The target is a Nudix hydrolase domain-containing protein.

Target sequence: MDLTFKVEQTCFNYRVGAICKHDNKILILQNEGEDYWYVPGGRVKMLENSEDALRRELAEELGVPIEVKRLIWSVESFFTLSERKFHEISFYYEVELHELPANGADHYILNEEGRTYMFKWVPVEELDAYNLQPAFIKEKVKDVSVHTEHIVLQK

Starting minibinder sequence: NDDNLTPEERDALIAEIIELVFQLLKGRAATPELRAELETIIRNSTLAARLNMKQVLAKGPPKAQKMYLRFLASEVKDPKVRASMRAAVEAQ

The predicted pose of the binder on its target:
Amino acid sequence: MDLTFKVEQTCFNYRVGAICKHDNKILILQNEGEDYWYVPGGRVKMLENSEDALRRELAEELGVPIEVKRLIWSVESFFTLSERKFHEISFYYEVELHELPANGADHYILNEEGRTYMFKWVPVEELDAYNLQPAFIKEKVKDVSVHTEHIVLQK
Amino acid sequence: NDDNLTPEERDALIAEIIELVFQLLKGRAATPELRAELETIIRNSTLAARLNMKQVLAKGPPKAQKMYLRFLASEVKDPKVRASMRAAVEAQ
């Protein structure tokens, strides 16, 4: 059972995200019909720790072995998307891939169970050209602190 | 990262992908300027990405085809050419 619930027009989410690194690039993705990009990840389940949630989600999304390096960001975020207000807790992990999805394609479409995703490897220095969300990632990923950072993103 | 293709084979694959794009757009926005932009975009991708692109544009579901067309349009550098391609994609 995913740790998400809705009260009227407000939704709580508990999510994990991965900064997947390879050759100074990170992996980002976009759902069909959306005008923003995000990093691989998903919702945490009841009684599941965040690293286990990350491993489960990335196994489903990438289909290749991953190496979880460490937790880099602990985030509280408050935003509106599609007229719904969100209260979101998210943990971001640095992840290394030694085997690349889609035979090393620098971009590819994944179709799975009626869902369509575009994946792209983007050099860190080129992220400013993309509507990557949350936006703090574009700057923070250029120089990741050696200590886990707590970040609050408010309206 | 075209290690296993001759230049002729690479150019033929790129040309084939471009023709699939214009078949899906029903010839809309098929200008020399857009062709040149698409050639550059596709040439700069990996072989694995070109093969995925060809498969999706030729035989993928309509939603995946449109998503790839939107992706290609977003990669066009000239703003006028990009807007023209975006309009053609959305006219589907």
């Amino acid at each position: 059972m995913d740790l998400t619930f809705k009260v009227e027009q407000t939704c709580f989410n508990y999510r994990v995200g991965a900064i997947c690194k390879h050759d100074n690039k990170i992996l980002i993705l976009q759902n069909e019909g959306e005008d923003y990009w995000y990093v691989p990840g998903g919702r945490v389940k009841m009684l599941e720790n965040s690293e286990d949630a990350l491993r489960r989600e990335l196994a489903e999304e990438l289909g290749v072995p991953i190496e979880v390096k460490r937790l880099i960001w602990s985030v509280e975020s408050f935003f509106t998307l599609s007229e719904r207000k969100f209260h979101e807790i998210s943990f971001y992990y640095e992840v290394e891939l030694h085997e690349l999805p889609a035979n090393g394609a620098d971009h590819y479409i994944l179709n799975e169970e009626g869902r369509t995703y575009m994946f792209k490897w983007v050099p860190v220095e080129e992220l400013d050209a993309y509507n990557l969300q949350p936006a703090f990632i574009k700057e923070k990923v250029k120089d990741v602190s050696v200590h886990t950072e707590h970040i609050v993103l408010q309206k | 990262n075209d290690d296993n293709l001759t230049p002729e084979e690479r150019d033929a694959l790129i040309a084939e992908i471009i023709e699939l794009v214009f078949q899906l757009l029903k010839g809309r926005a098929a200008t020399p300027e857009l062709r040149a932009e698409l050639e550059t975009i596709i040439r700069n991708s990996t072989l694995a990405a070109r093969l995925n692109m060809k498969q999706v544009l030729a035989k993928g579901p309509p939603k995946a085809q449109k998503m790839y067309l939107r992706f290609l349009a977003s990669e066009v550098k000239d703003p006028k050419v990009r807007a023209s391609m975006r309009a053609a994609v959305e006219a589907q």

All structures and outcomes here are computed predictions, and no affinity has been measured.

Step 1 applies M67F+F71Y to the starting binder, and the variant ranks better. Both positions lie in helix 4. F67 covers the same target patch as methionine did: Q30, N31, E32, I109, T116, Y117 and M118. Y71 keeps the packing on target H107, M118 and K120 and adds a hydrogen bond to K120, while binder R70 gains a salt bridge with target E32. A more rigid side chain and an added hydroxyl could each help, but their effects are not separated. This variant becomes the reference.

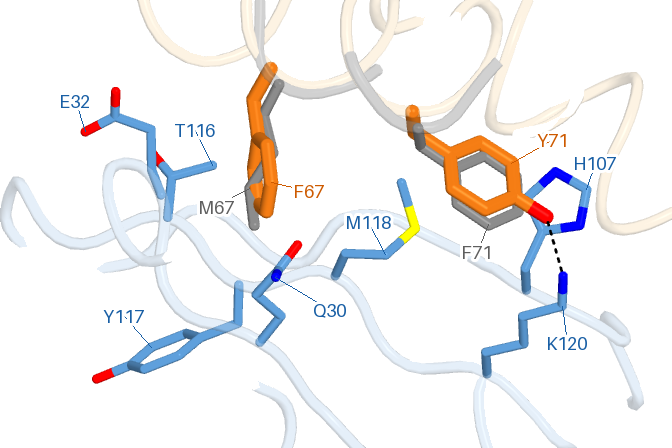
M67F+F71Y beside target Q30, E32, H107, T116, Y117, M118 and K120, with old side chains in gray, new ones in orange and target residues in blue. Here and below, any dashes link polar atoms that lie close in one sampled model; some don't hold up in repeat predictions, and the text doesn't count them.

Step 2, Y68Q+Y71L, leaves the ranking about the same. In helix 4, Y68 hydrogen-bonds to target H107 and packs against H107, I109 and M118, whereas glutamine reaches only I109. L71 gives up target H107 and K120, resting on W37 and M118 instead. Either the lost contacts matter little or one substitution offsets the other. The reference is unchanged.

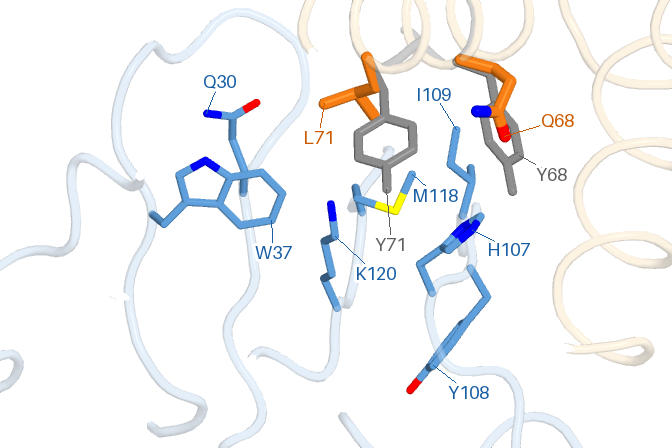
Y68Q+Y71L with target Q30, W37, H107, Y108, I109, M118 and K120.

Step 3 introduces F67Y, which is predicted to bind worse. Tyrosine retains most of the phenylalanine contacts but replaces packing on target Q30 and N31 with hydrogen bonds to the Q30 side chain and backbone. These bonds may not repay the cost of stripping water from a hydroxyl and fitting it into the patch. F67 stays.

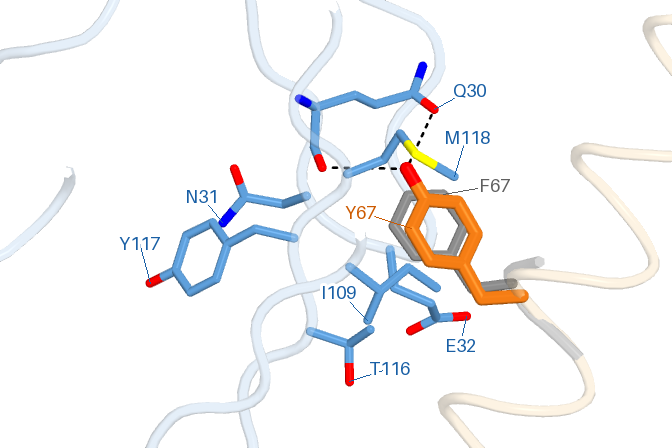
F67Y with target Q30, N31, E32, I109, T116, Y117 and M118.

In step 4, the predicted effect of K63Y is negative. This helix 4 lysine only grazes target E32 and G114. Tyrosine packs against target T116, but binder F67 loses its contact with Q30. Removing a positive charge near E32, or disturbing the neighbouring phenylalanine, could outweigh the new packing. The lysine is retained.

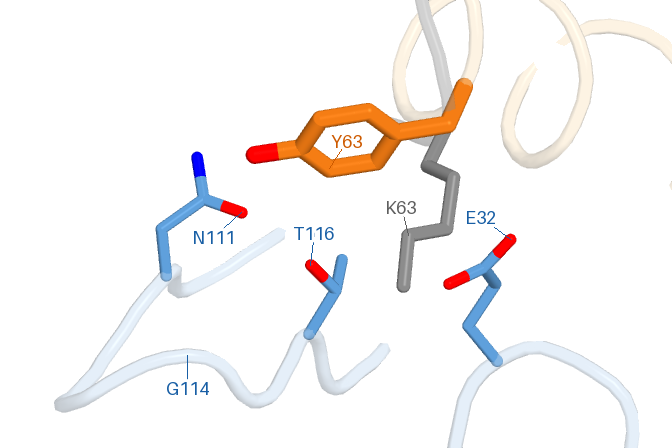
K63Y with target E32, N111, G114 and T116.

With T46H+A49S, step 5 ranks better. T46, in the loop before helix 3, is hydrogen-bonded to both the side chain and backbone of target D106. Histidine keeps a bond to D106 through its own backbone and packs on G104 and A105. In helix 3, A49 simply rests on target A105 and H107, whereas serine stays against H107 and hydrogen-bonds to the D106 side chain and the backbones of D106 and H107. A small hydroxyl seems well matched to these exposed polar groups, although the gain belongs to the pair. Both substitutions enter the reference.

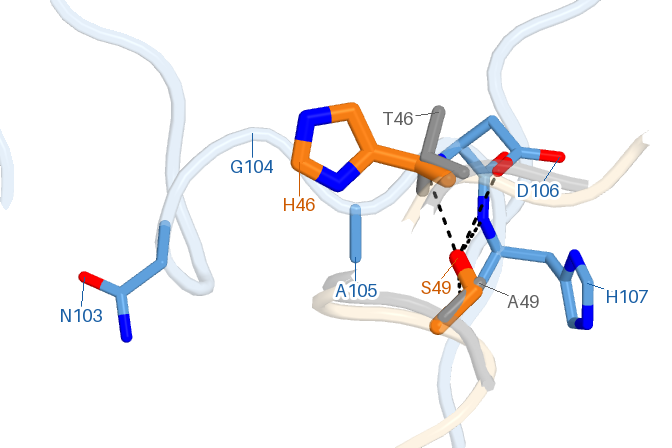
T46H+A49S with target N103, G104, A105, D106 and H107.

Step 6 combines A48K+N52L in helix 3 and is predicted to bind far worse. K48 packs on target N103 and A105, as alanine did. N52 lies against target Y108 and hydrogen-bonds to the backbone of I109, but leucine cannot form that bond and only brushes A105 and Y108. Binder H46 also trades its packing for a bond to the target G104 backbone, and binder V56 leaves I109. Loss of the asparagine anchor is a plausible cause, though the bulk of lysine may contribute. Neither change is kept.

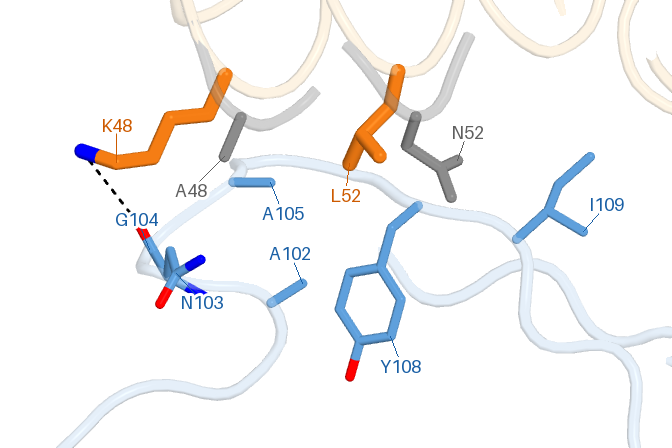
A48K+N52L with target A102, N103, G104, A105, Y108 and I109.

Step 7, S49T+R70I, ranks worse. Threonine reproduces the serine contacts with target D106 and H107. In helix 4, R70 makes only marginal contact with target E32 in this reference, and isoleucine has no stable partner. The contacts do not explain the decline, which might reflect the lost charge or the poor fit of β-branched residues in helices. The reference stands.

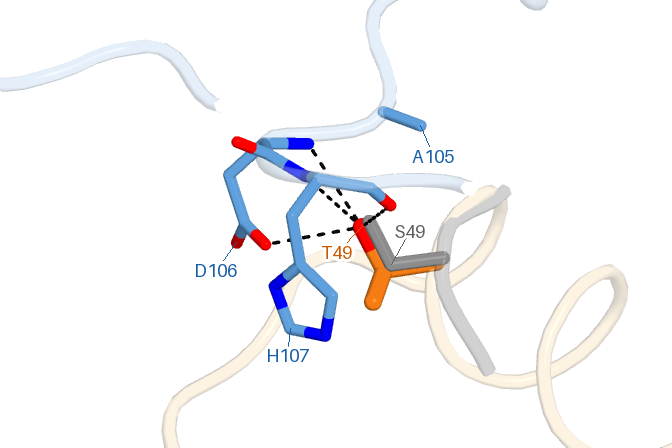
S49T with target A105, D106 and H107.

For S49T+Y71F in step 8, the predicted effect is strongly negative. T49 keeps its bonds to target D106 and packs more broadly, but loses the bond to the H107 backbone. F71 retains its packing and adds target W37, yet cannot hydrogen-bond to K120. Binder H46 also lifts off target G104 and A105, and binder P61 off N111. Weakened polar anchoring at both positions may account for the drop, and the pair is discarded.

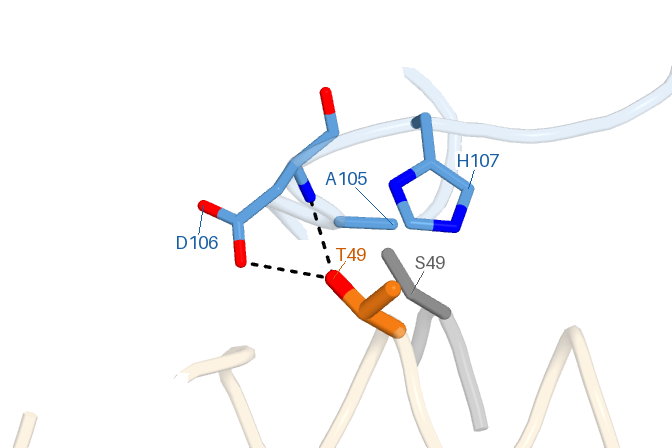
S49T shown against target A105, D106 and H107.

Step 9 makes K63E+Y68H, and the variant ranks far worse. K63 packs on target E32, whereas glutamate barely reaches E32 and T116 and brings a negative charge toward an acidic residue. H68 keeps only target I109, losing H107 and M118. Glutamine lost the same contacts in step 2 without a net penalty, so the charge reversal is a reasonable suspect, although histidine may itself fit poorly. The reference is retained.

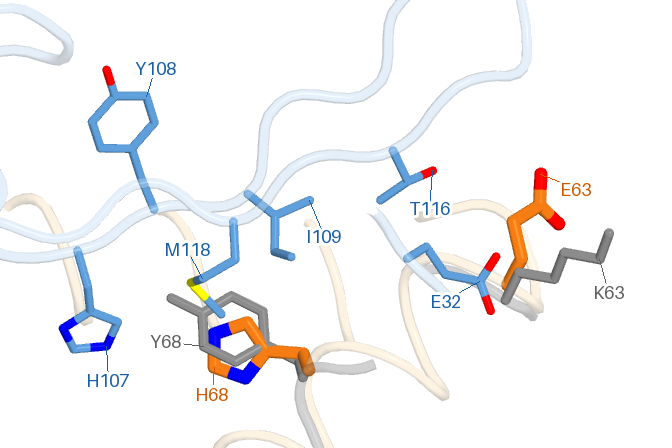
K63E+Y68H with target E32, H107, Y108, I109, T116 and M118.

In step 10, S49E+P61Y is predicted to bind far worse. No reliable pose emerges, so the new contacts are unknown. In the reference, S49 sits against target D106 and H107, and P61, in the loop before helix 4, rests on target N111. Glutamate would put a longer, negatively charged side chain beside D106, and replacing proline could loosen the loop. Neither is carried forward.

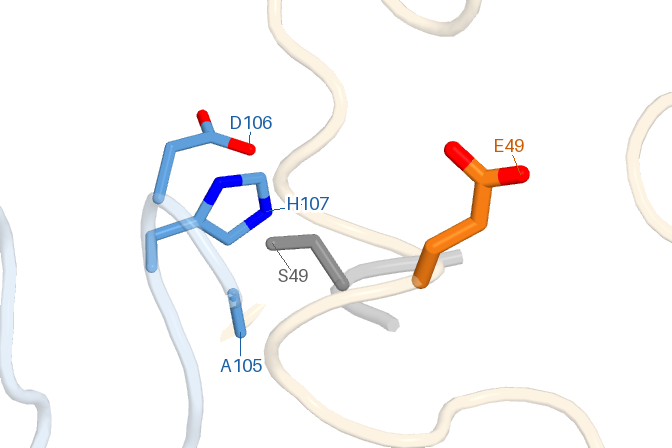
S49E, with the variant laid onto the reference pose, beside target A105, D106 and H107.

H46Y+S49L, step 11, ranks far worse. Here too the complex cannot be modelled with confidence. Leucine has no hydroxyl to renew the serine bonds to target D106 and H107, and tyrosine would set a larger ring where H46 meets target G104 and A105. Crowding and lost hydrogen bonds are both possible explanations. H46 and S49 remain.

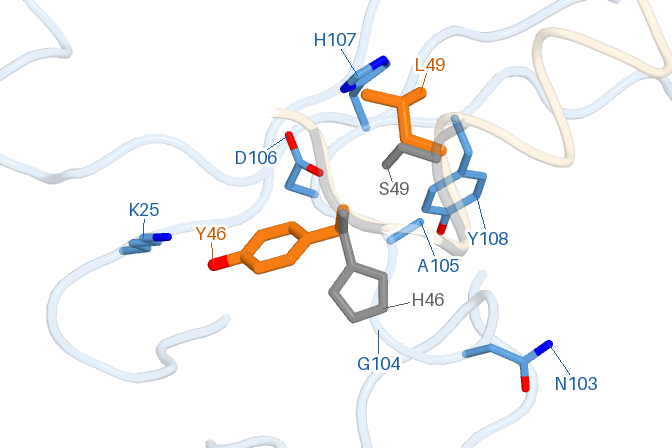
H46Y+S49L, superposed on the reference pose, with target K25, N103, G104, A105, D106, H107 and Y108.

Step 12 introduces S45F+F67M, with a negative predicted effect. The loop residue S45 hardly touches target D106 and H107, while phenylalanine packs on H107. However, neighbouring H46 loses target A105 and its backbone bond to D106, and binder V56 loses I109. M67 covers less of the target than F67, missing N31 and T116. The added contact apparently fails to offset these losses, and the reference is kept.

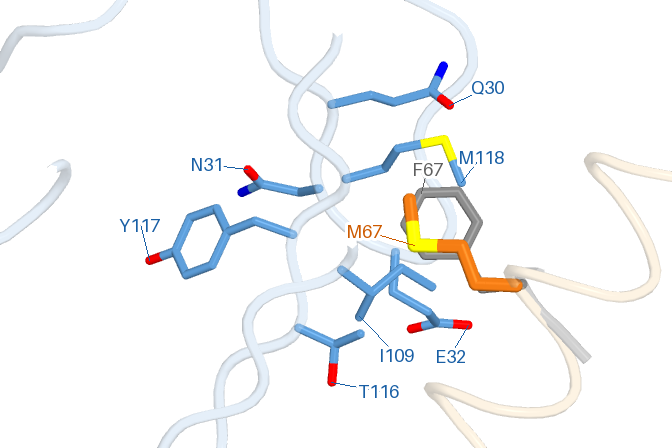
F67M with target Q30, N31, E32, I109, T116, Y117 and M118.

Step 13, Y71F+E75Y, is predicted to bind far worse. F71 preserves the packing on target H107, M118 and K120 but drops the hydrogen bond to K120. One turn along helix 4, E75 forms a salt bridge with the same lysine, which tyrosine replaces with hydrogen bonds to target K120 and Y130. Binder H46 again loses its packing. Neutral bonds may be a poor exchange for the charge pair, though neither substitution is isolated. Both are set aside.

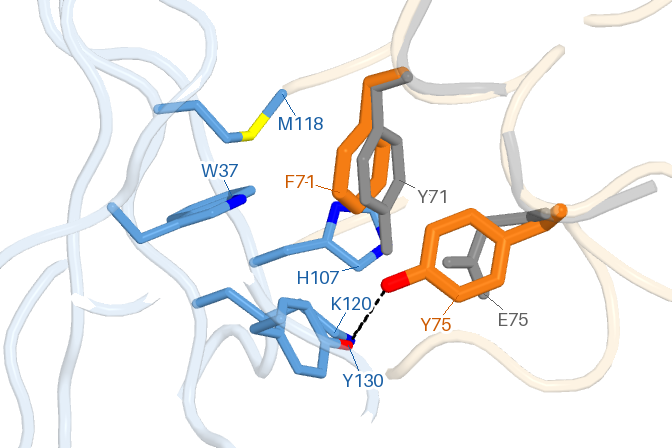
Y71F+E75Y with target W37, H107, M118, K120 and Y130.

In step 14, M53Q+Y68W ranks far worse. M53 in helix 3 skims target H107, and glutamine makes no lasting contact. W68 packs on target H107, Y108, I109 and M118 but lacks the tyrosine's bond to H107, while binder H46 and V56 lose their packing on the target. The larger ring may push these parts of the interface apart, or methionine may have supported the binder's fold. The reference does not change.

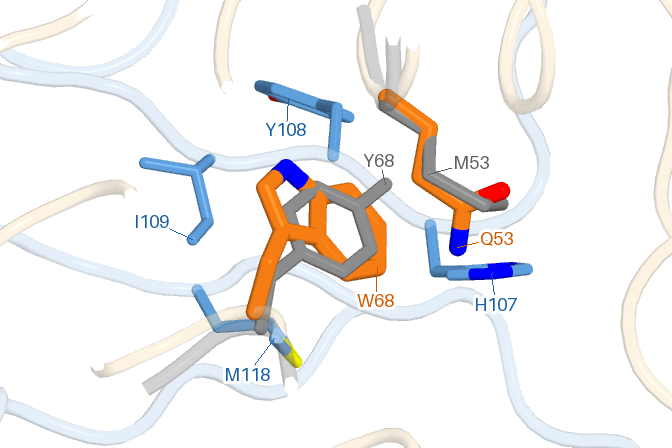
M53Q+Y68W with target H107, Y108, I109 and M118.

The predicted effect of S84A in step 15 is essentially neutral. Neither serine nor alanine at this helix 5 position makes steady contact with the target, consistent with the lack of change. The substitution is not adopted.

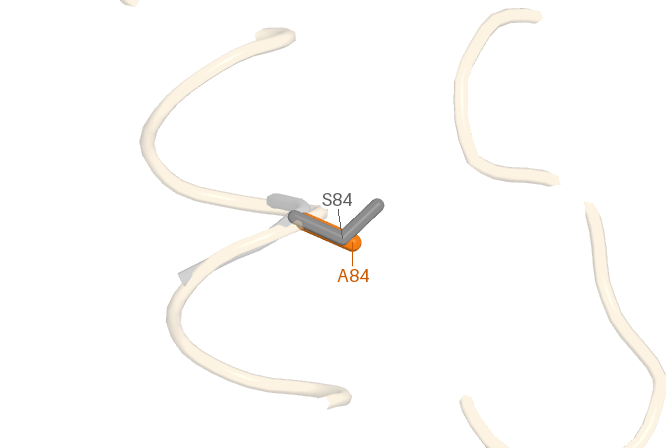
S84A, with no target residue near enough to be drawn.

Step 16 pairs A64S+E75K in helix 4 and is predicted to bind far worse. A64 lightly touches target I109, N111 and T116, and serine forms a hydrogen bond to N111. K75, however, replaces the salt bridge to target K120 with a closely placed like charge. Repulsion is the likelier cause, although a cost from serine cannot be excluded. A64 and E75 stay.

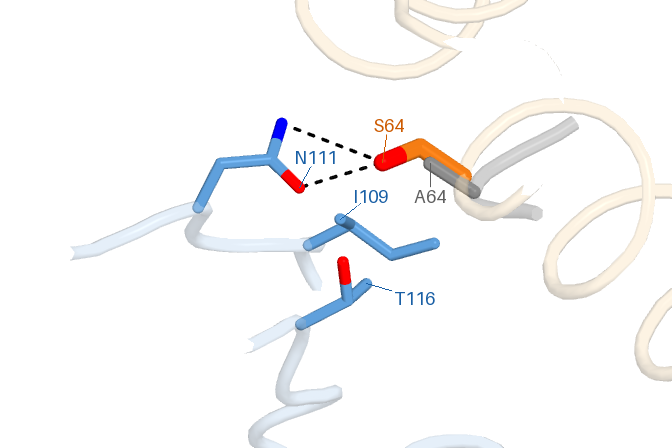
A64S with target I109, N111 and T116.

Step 17 makes the substitution Y68A, which ranks better. The hydrogen bond to target H107 and the packing on H107 and M118 disappear, alanine barely reaches I109, and binder F67 also loses I109. The contacts therefore do not explain the gain. One possibility is that a small, helix-favoring residue relieves crowding, which would fit the tolerated glutamine variant and the poor histidine and tryptophan variants, though each of those carried a second change. Y68A joins the reference.

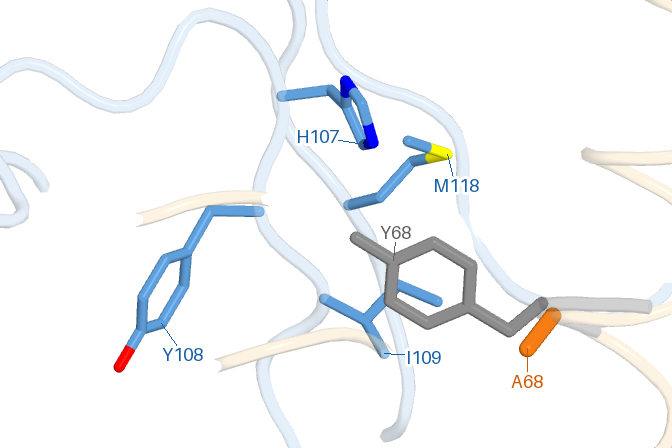
Y68A with target H107, Y108, I109 and M118.

For step 18, N52L+E75I, the predicted effect is strongly negative. The variant yields no trustworthy pose. Its nonpolar side chains can replace neither the N52 hydrogen bond to the target I109 backbone nor the E75 salt bridge with target K120, so it probably loses anchors on both helices 3 and 4. The reference is unchanged.

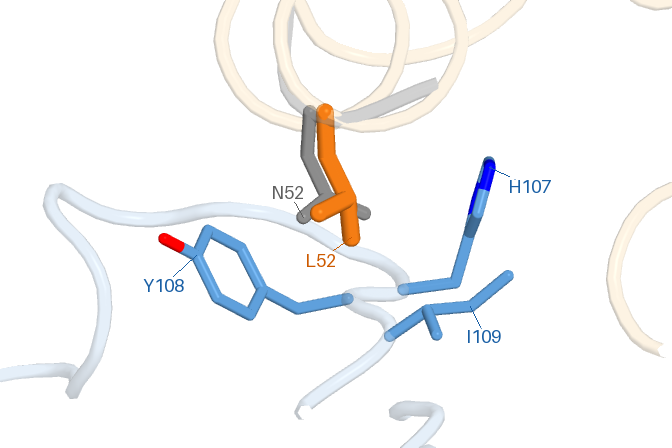
N52L, with the variant overlaid on the reference pose, beside target H107, Y108 and I109.

The best design is that of step 17, carrying T46H+A49S+M67F+Y68A+F71Y. It ranks far better than the start, and its interface is predicted with confidence.

Final sequence: NDDNLTPEERDALIAEIIELVFQLLKGRAATPELRAELETIIRNSHLASRLNMKQVLAKGPPKAQKFALRYLASEVKDPKVRASMRAAVEAQ

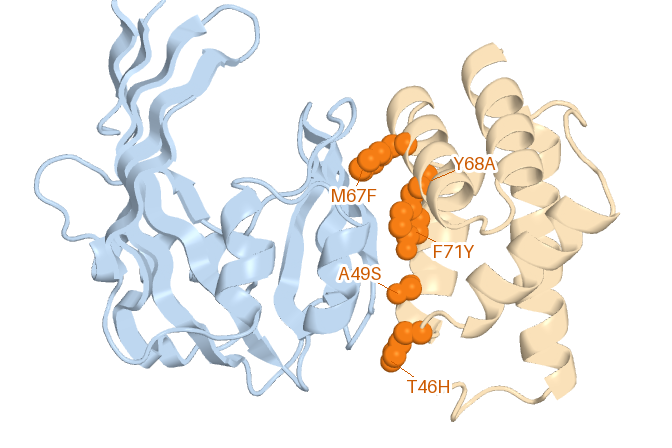
The whole final complex, with the target in pale blue, the binder in pale orange and side chains that differ from the start as orange spheres.

The predictions favor a binder that meets the target's loop and strand from N103 to I109 with compact side chains and hydrogen bonds to the backbone. Binder S49 bonds to target D106 and H107, and N52 to I109, supported by H46 on G104 to D106, A48 on N103 and A105, and V56 on I109. Every variant that replaces S49 with something larger, or N52 with leucine, ranks worse, although always alongside another substitution.

On helix 4, the predictions favor phenylalanine at 67, lying across target Q30 to E32 and T116 to M118, and a small residue at 68. Single substitutions support both preferences over tyrosine. Y71 suits target H107, M118 and K120, though leucine is tolerated together with Y68Q. Complementary charges flank this packing, with binder K63 and R70 near target E32 and binder E75 paired with target K120.

The changes to avoid, on these predictions, are like charges beside target E32, D106 or K120, nonpolar replacements for the polar anchors, and large rings at binder positions 63 and 68. An added contact is not enough to improve a design, and removing a well-connected side chain can improve predicted binding.